# Fitting a minibinder to a barnacle zinc-binding domain protein

A tryptophan, set in a helix directly after an arginine, is the most distinctive residue at this site, which also includes leucines, a phenylalanine and proline-rich loops. The target is the reverse transcriptase zinc-binding domain-containing protein of Amphibalanus amphitrite, possibly just one domain of it. All structures and outcomes here were computed, and none was tested experimentally.

Target sequence: MVDARTTAFHPHPAPTPGHNDLSRWEACTLSQLRTGASPLTRDVVHRLGLAADATCPACGEPDSAAHLLTECPAYEAARRRRWGLDPSLGDVLGGPATLVVDYIRAVGRVDPPIDPPVPPSP

Starting 70-residue minibinder: SLVSMSKEERERIYRYRLRQGKSREGVNMQFFDIAFFIYDNYSEKDRRELIPELQEVWRRVLAELAAEQQ

Predicted structure:
């Protein structure tokens, strides 16, 4: 096994000077949504121990990439504008990447849904 | 491996890696890179110790970054 201390995080080269992290964030977000590993979904952050449950912050149903992209009733109008009525997950993820990113930003799911830090109880 | 290090050494490594992010979004990307590495390579028992340490360093780095933007 490769020494985790030197290669554990497999650092990427720094972004091009003068750019922010948005284009890299976008590519990373899309890759993670395609693999079901996006930290923008509550099931993932719950699995990591960073949230108390795996429920969607908008509608309370179980959250996942599939829920976020094709099921959540809170976002139905935003999906309909972009993909029409009732797109499959394959249609969404197999279509234009910029449309997926635009959707994520439009519905406000740009921050990981981690529970707020709670001070220790007295 | 991370579990063979002291807590102080782990926190120093986390901080160094997180600061490479340079922006809030970049720091969050670094945070999840580390969190997924821990999830993928360590038992649930070890994760119970490692994840809170990482999260504490992450919170401090975000606070520092916010202060630098003021």
């Amino acid at each position: 096994m490769v020494d985790a201390r030197t290669t554990a995080f497999h650092p990427h080269p720094a972004p091009t000077p003068g750019h922010n992290d948005l284009s890299r964030w976008e590519a990373c977000t899309l890759s993670q949504l395609r693999t079901g590993a996006s930290p923008l979904t509550r099931d993932v952050v719950h699995r990591l121990g960073l949230a108390a449950d795996a429920t969607c912050p908008a509608c309370g149903e179980p959250d996942s990439a599939a829920h976020l992209l094709t099921e959540c009733p809170a976002y139905e109008a935003a999906r309909r504008r972009r993909w029409g009525l009732d797109p499959s997950l394959g249609d969404v993820l197999g279509g234009p990447a910029t449309l997926v990113v635009d959707y994520i930003r439009a519905v406000g799911r740009v921050d990981p849904p981690i529970d707020p830090p709670v001070p220790p109880s007295p | 491996s991370l579990v063979s290090m002291s807590k102080e050494e782990r926190e120093r490594i986390y901080r160094y890696r997180l600061r490479q992010g340079k922006s809030r979004e970049g720091v969050n990307m670094q945070f999840f890179d580390i969190a997924f590495f821990i999830y993928d390579n360590y038992s649930e028992k070890d994760r119970r110790e490692l994840i809170p340490e990482l999260q504490e360093v992450w919170r401090r780095v975000l606070a520092e970054l916010a202060a630098e933007q003021q």

The binder had three helices, with helix 2 supplying most of the contacts. Each trial made one edit to the incumbent, meaning the best design so far, and was compared with it.

## The Phe9 loop and the leucine–proline patch

Trial 1 made Arg17→Thr in binder helix 1, and predicted binding was about the same. Arginine had rested against target Phe9 and hydrogen-bonded to its backbone. The shorter threonine kept only the packing, suggesting that the hydrogen bond contributed little. The starting design remained the incumbent.

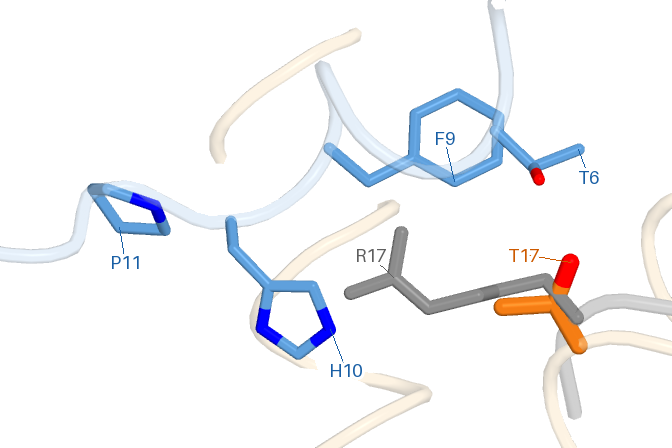
Arg17→Thr near target Phe9, His10 and Pro11, with the old side chain in gray, the new one in orange and target residues in blue. In every panel, a dashed line is a polar contact in that particular model; some don't hold up in repeat predictions, and the text doesn't count them.

Trial 2, Phe32→Ala in helix 2, was expected to give a weaker binder. The phenylalanine had lain against a hydrophobic patch formed by target Pro39, Val45, Leu48, Leu50, Pro112 and Ile114. With alanine, the binder could not be placed reliably, perhaps because a methyl group covers so little of that surface. Phe32 stayed.

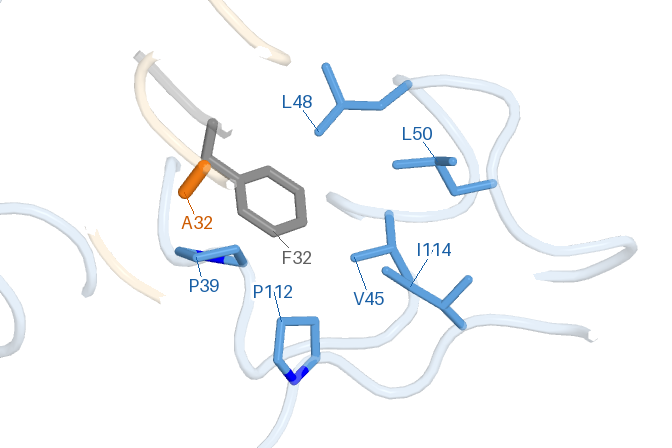
Phe32→Ala among target Pro39, Val45, Leu48, Leu50, Pro112 and Ile114.

Glu9→Asp, in helix 1, left the prediction essentially unchanged in trial 3. Glutamate had only grazed target Arg5, and the shorter aspartate made no consistent contact, although binder Gln55 picked up target Pro117. This looked like a peripheral position, and the edit was not kept.

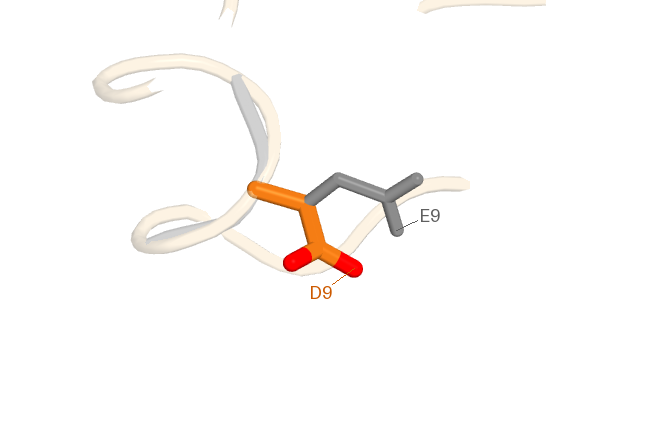
Glu9→Asp, with the old binder laid onto the new pose and no target residue close enough to draw.

In trial 4, Phe32→Trp produced what was expected to be a weaker binder. The ring's contacts with the leucines and prolines gave way to an uncertain placement. Tryptophan is also aromatic, but its larger ring system may not have fitted the same space, and it was discarded.

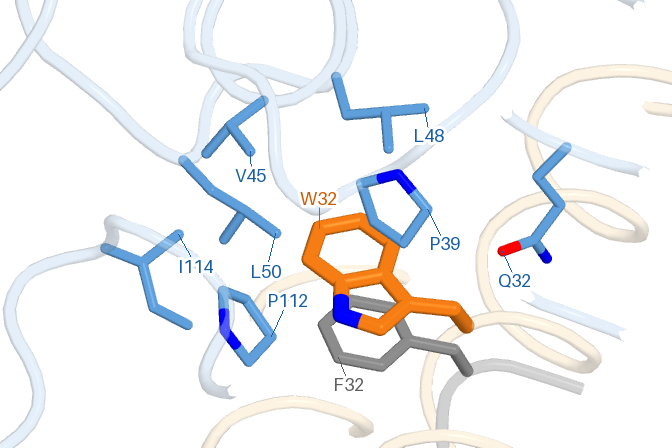
Phe32→Trp with target Gln32, Pro39, Leu48, Leu50, Pro112 and Ile114.

Trial 5 tried Phe32→His, and the variant was again predicted to bind more weakly. No dependable binding arrangement emerged. Histidine offers a flat ring, but a smaller and more polar one, plausibly a poor substitute on this greasy patch. The incumbent stood.

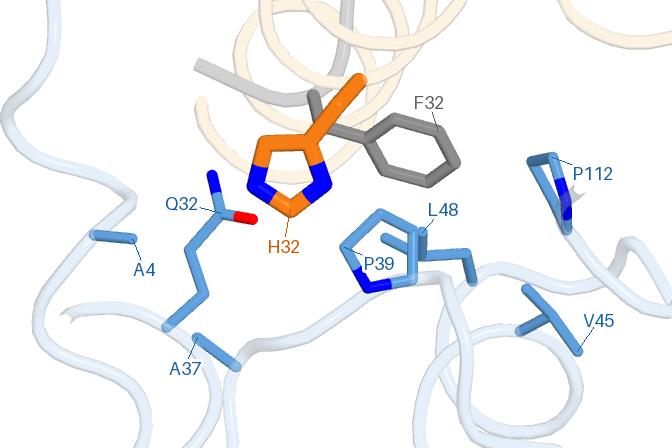
Phe32→His near target Ala37, Pro39, Val45, Leu48 and Pro112.

For Phe37→Leu in helix 2, trial 6, the expected result was neither a stronger nor a weaker binder. Phenylalanine had touched target Ala4, Ala8 and Phe9, whereas leucine held no lasting contact. The binder shifted, and its Ile13 also lost target Phe9. This edge of the interface apparently tolerated some loss of packing, but the edit was not adopted.

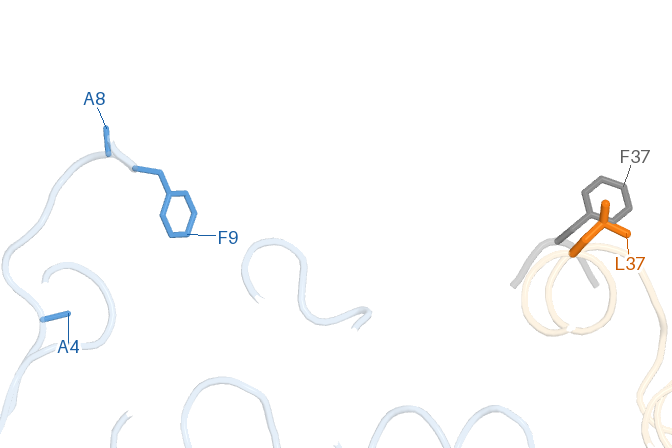
Phe37→Leu beside target Ala4, Ala8 and Phe9.

Trial 7 made Phe32→Asn, with predicted binding comparable to the incumbent's. Asparagine retained only target Pro39, and the binder settled into a different position. The backbones of binder Lys22 and Ser23 now hydrogen-bonded to target Asp21, and binder Asn28 hydrogen-bonded to the backbone of target Val110. Meanwhile, binder Phe31 and Gln55 lost target Leu50, and binder Phe37 lost target Ala8.

The new polar contacts may have offset the lost packing. Phenylalanine therefore seemed important to the original arrangement, though an alternative could do without it. With no net gain, Phe32 was retained.

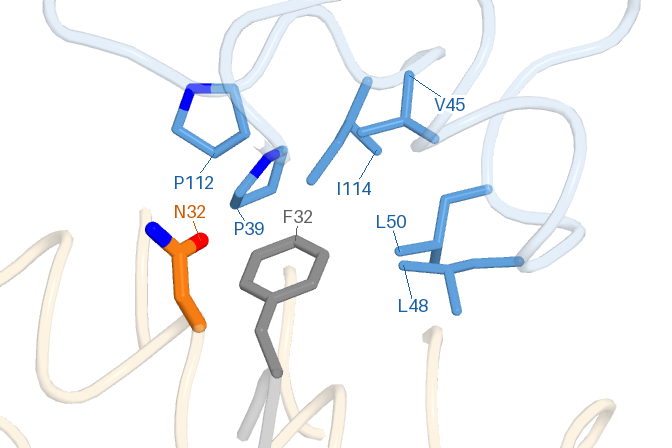
Phe32→Asn with target Pro39, Leu48, Leu50, Pro112 and Ile114.

Ser23→His, in the loop before binder helix 2, made no real difference to predicted binding in trial 8. Neither side chain engaged the target consistently, and the only contact lost was between binder Phe37 and target Ala8. Serine stayed.

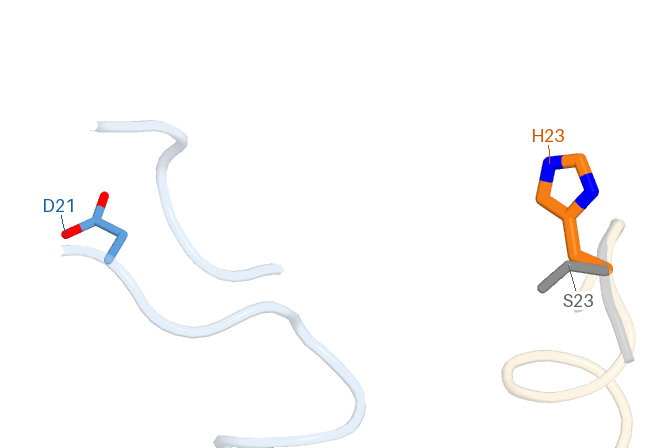
Ser23→His near target Asp21.

A weaker binder was expected from Phe32→Leu in trial 9. As with alanine, tryptophan and histidine, the model found no trustworthy placement. Leucine is hydrophobic but branched rather than flat, so the original arrangement probably depended on phenylalanine's shape as well as its greasiness. The starting design was still the incumbent.

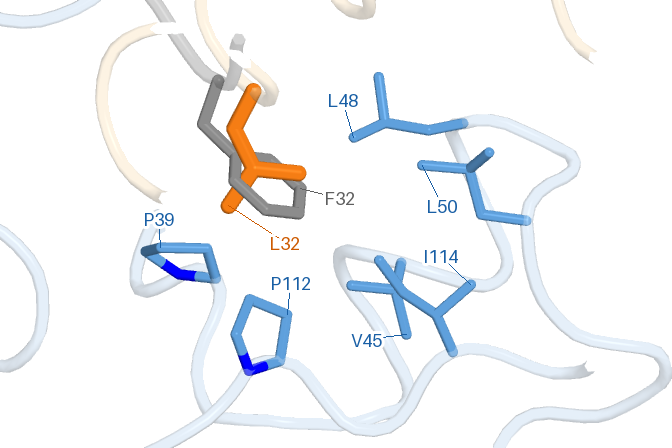
Phe32→Leu among target Pro39, Val45, Leu48, Leu50, Pro112 and Ile114.

## Around Pro112, Ile114 and Leu48

Trial 10 made Trp58→Arg in helix 3, and the variant was expected to be a much stronger binder. Tryptophan had leaned on target Ile114, which arginine only brushed. Elsewhere, binder Asn28 gained target Pro112 and binder Phe32 lost target Val45. These small changes did not explain so large a gain, although removing the bulky indole may have let the helices seat better. This design became the incumbent.

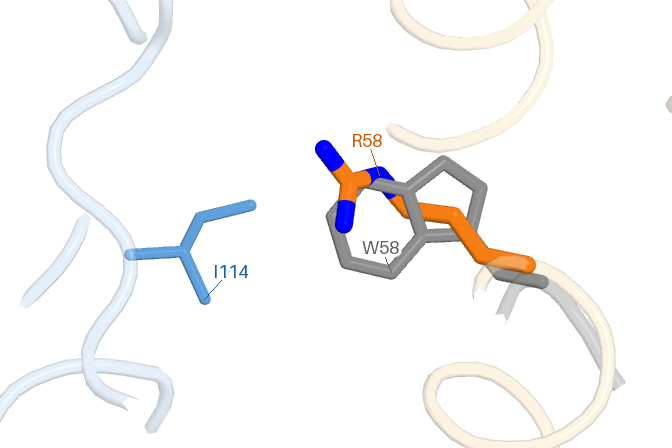
Trp58→Arg next to target Ile114.

With Asn28→Leu in helix 2, trial 11, the expectation was a far weaker binder. Asparagine had sat against target Pro112, while leucine made only glancing contact. Binder Glu25 also lost its salt bridge to target Arg105, and binder Met29 came off target Trp25. The larger, nonpolar side chain may have disturbed the seating of this end of the helix. Asn28 was kept.

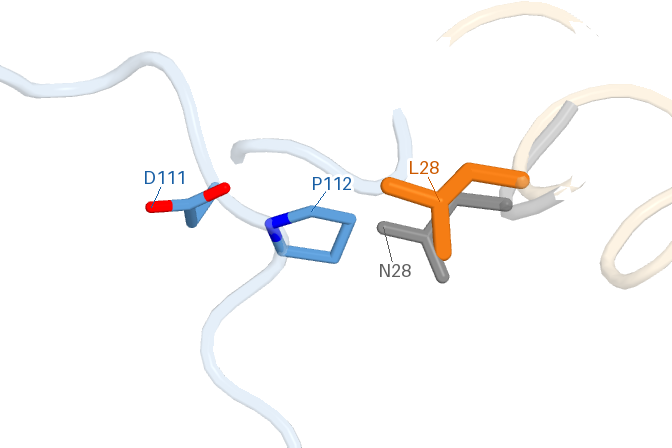
Asn28→Leu beside target Asp111 and Pro112.

Trial 12, Arg58→Tyr, was predicted to bind about as well as the incumbent. Tyrosine restored the packing against target Ile114 without any clear benefit. Since a neutral aromatic matched arginine, the earlier gain probably came from removing tryptophan rather than from adding a positive charge. Arg58 remained.

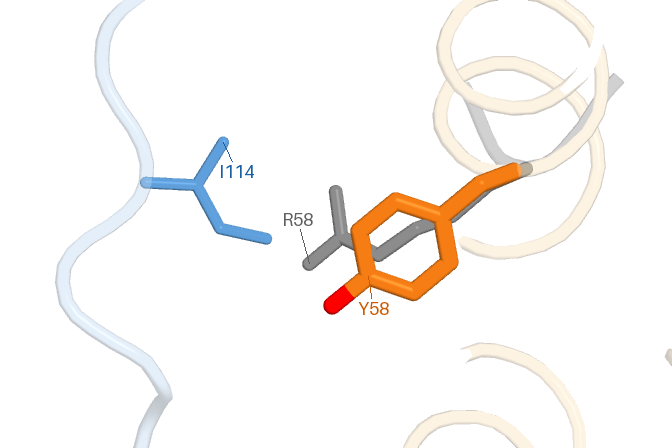
Arg58→Tyr next to target Ile114.

Phe36→Gln in helix 2 was expected to make a weaker binder in trial 13. The ring had covered target Val44 and Leu48, but glutamine merely skimmed Leu48. The binder moved, and its Gln55 gained target Pro117. A polar amide was presumably a poor cover for these aliphatic side chains, and the edit was dropped.

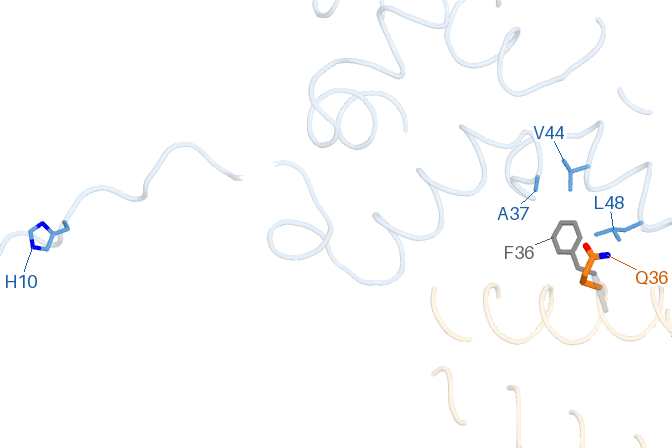
Phe36→Gln near target His10, Ala37, Val44 and Leu48.

Trial 14 introduced Ala35→Asp, also in helix 2, and a much weaker binder was expected. Alanine had only light contact with target Leu48, yet with aspartate the complex could not be modelled with confidence. A larger, charged group probably could not stay hydrated or find a partner beside the target's leucines. Ala35 stayed, showing that a residue with little contact can still be sensitive to change.

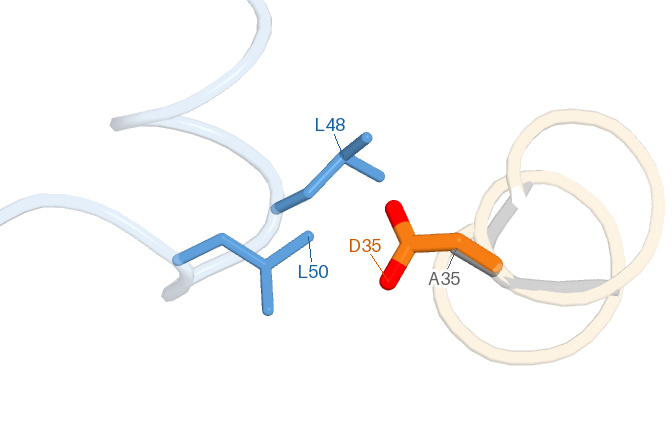
Ala35→Asp near target Leu48 and Leu50, with the variant laid onto the earlier design's pose.

## The Arg24–Trp25 helix and the proline-rich tail

In trial 15, Gln30→Glu in helix 2 gave a design expected to be a stronger binder. Glutamine had hardly reached target Arg24, whereas glutamate formed a salt bridge with it. The two side chains are nearly the same size, so the added negative charge was the likely cause. Glu30 joined Arg58 in the new incumbent.

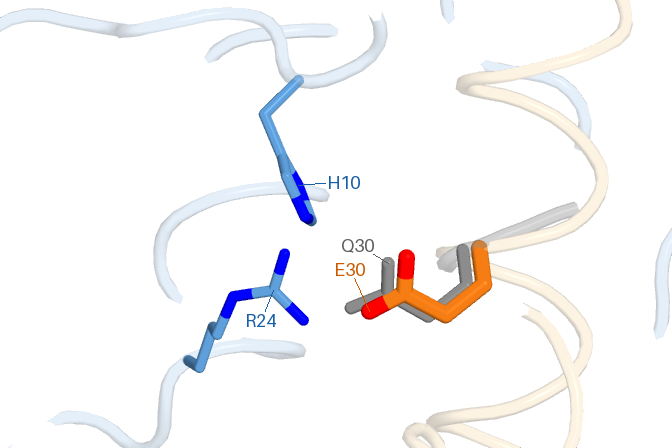
Gln30→Glu with target His10 and Arg24.

Trial 16 changed the neighboring residue, Met29→His, and the result was expected to be a far weaker binder. Methionine had stretched across target Arg24, Trp25 and Cys28, but histidine kept only Cys28. Binder Glu30 also lost its salt bridge, although binder Phe32 regained target Val45. A flexible, nonpolar chain probably followed this surface better than a stiff, polar ring could. Met29 was retained.

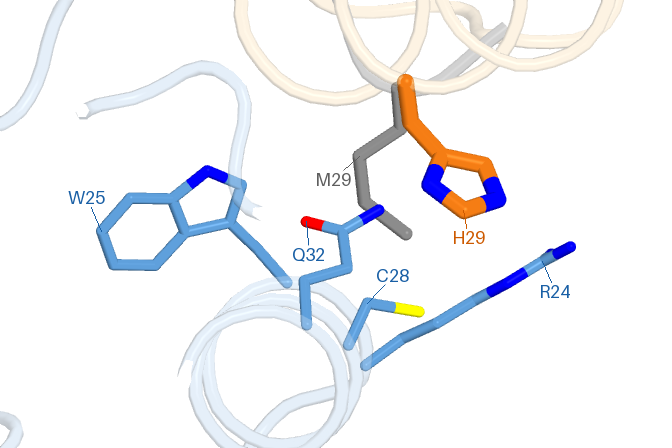
Met29→His against target Arg24, Trp25, Cys28 and Gln32.

Predicted binding held level with Glu25→Asp, at the start of helix 2, in trial 17. Both acids rested on target Trp25, but the shorter one lost the salt bridge to target Arg105, while binder Phe37 regained target Ala8. That bridge thus appeared dispensable, making its loss unlikely to be the whole explanation for trial 11. The edit was not carried forward.

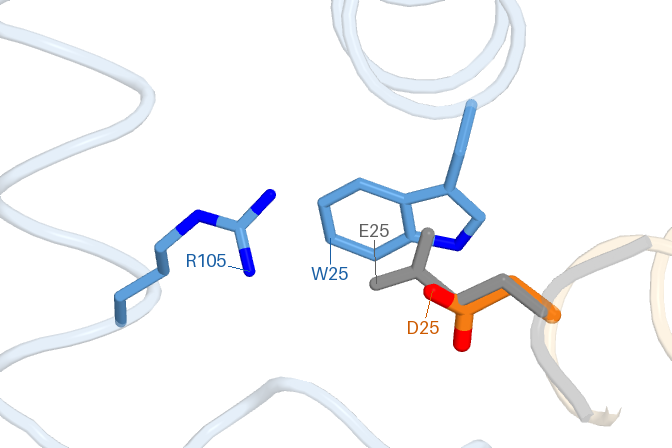
Glu25→Asp with target Trp25 and Arg105.

Trial 18 made Arg59→Gln in helix 3, yielding what was expected to be a stronger binder. Arginine had made no persistent contact, whereas glutamine lay against target Pro117. Binder Phe37 also recovered target Ala8. A shorter, neutral side chain may have settled more readily on the proline ring, and the edit was kept.

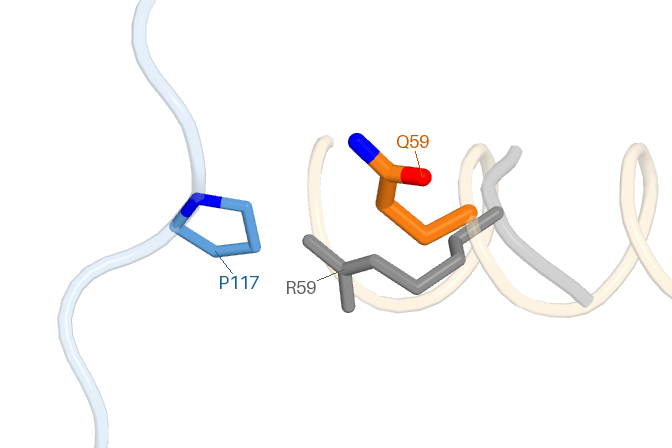
Arg59→Gln beside target Pro117.

## The whole interface

The best design combined Trp58→Arg, Gln30→Glu and Arg59→Gln. It was expected to be a much stronger binder than the starting design, and its interface was predicted with confidence.

Final sequence: SLVSMSKEERERIYRYRLRQGKSREGVNMEFFDIAFFIYDNYSEKDRRELIPELQEVRQRVLAELAAEQQ

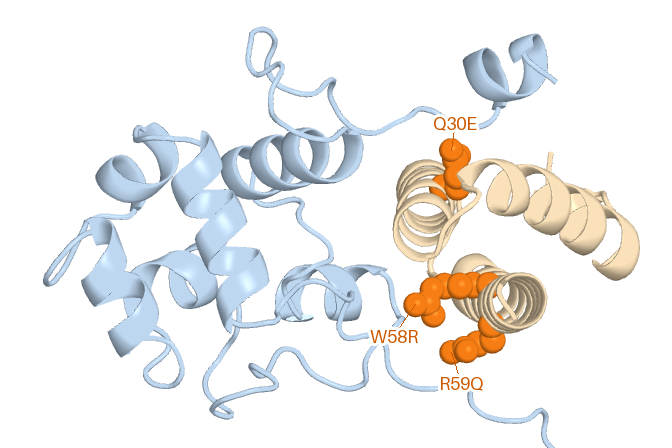
The final complex, with the target in pale blue, the binder in pale orange and the side chains that differ from the start as orange spheres.

The predictions favored a hydrophobic face on binder helix 2. That meant Phe32 against target Pro39, Leu48, Leu50, Pro112 and Ile114, Phe36 over target Val44 and Leu48, and Met29 across target Arg24, Trp25 and Cys28. Asparagine at binder position 32 broke even only with a shifted arrangement. Close by, the predictions preferred a small, uncharged Ala35 and a compact Asn28 beside target Pro112.

Around this core, they favored glutamate at binder position 30, near target Arg24, although that salt bridge was not among the final model's steady contacts. They also favored glutamine at position 59, on target Pro117, and arginine or tyrosine at position 58. Binder positions 9, 17, 23, 25 and 37 tolerated the single substitution tried at each. By these predictions, the things to avoid were tryptophan at 58, aspartate at 35, leucine at 28, histidine at 29, glutamine at 36, and alanine, leucine, histidine or tryptophan at 32.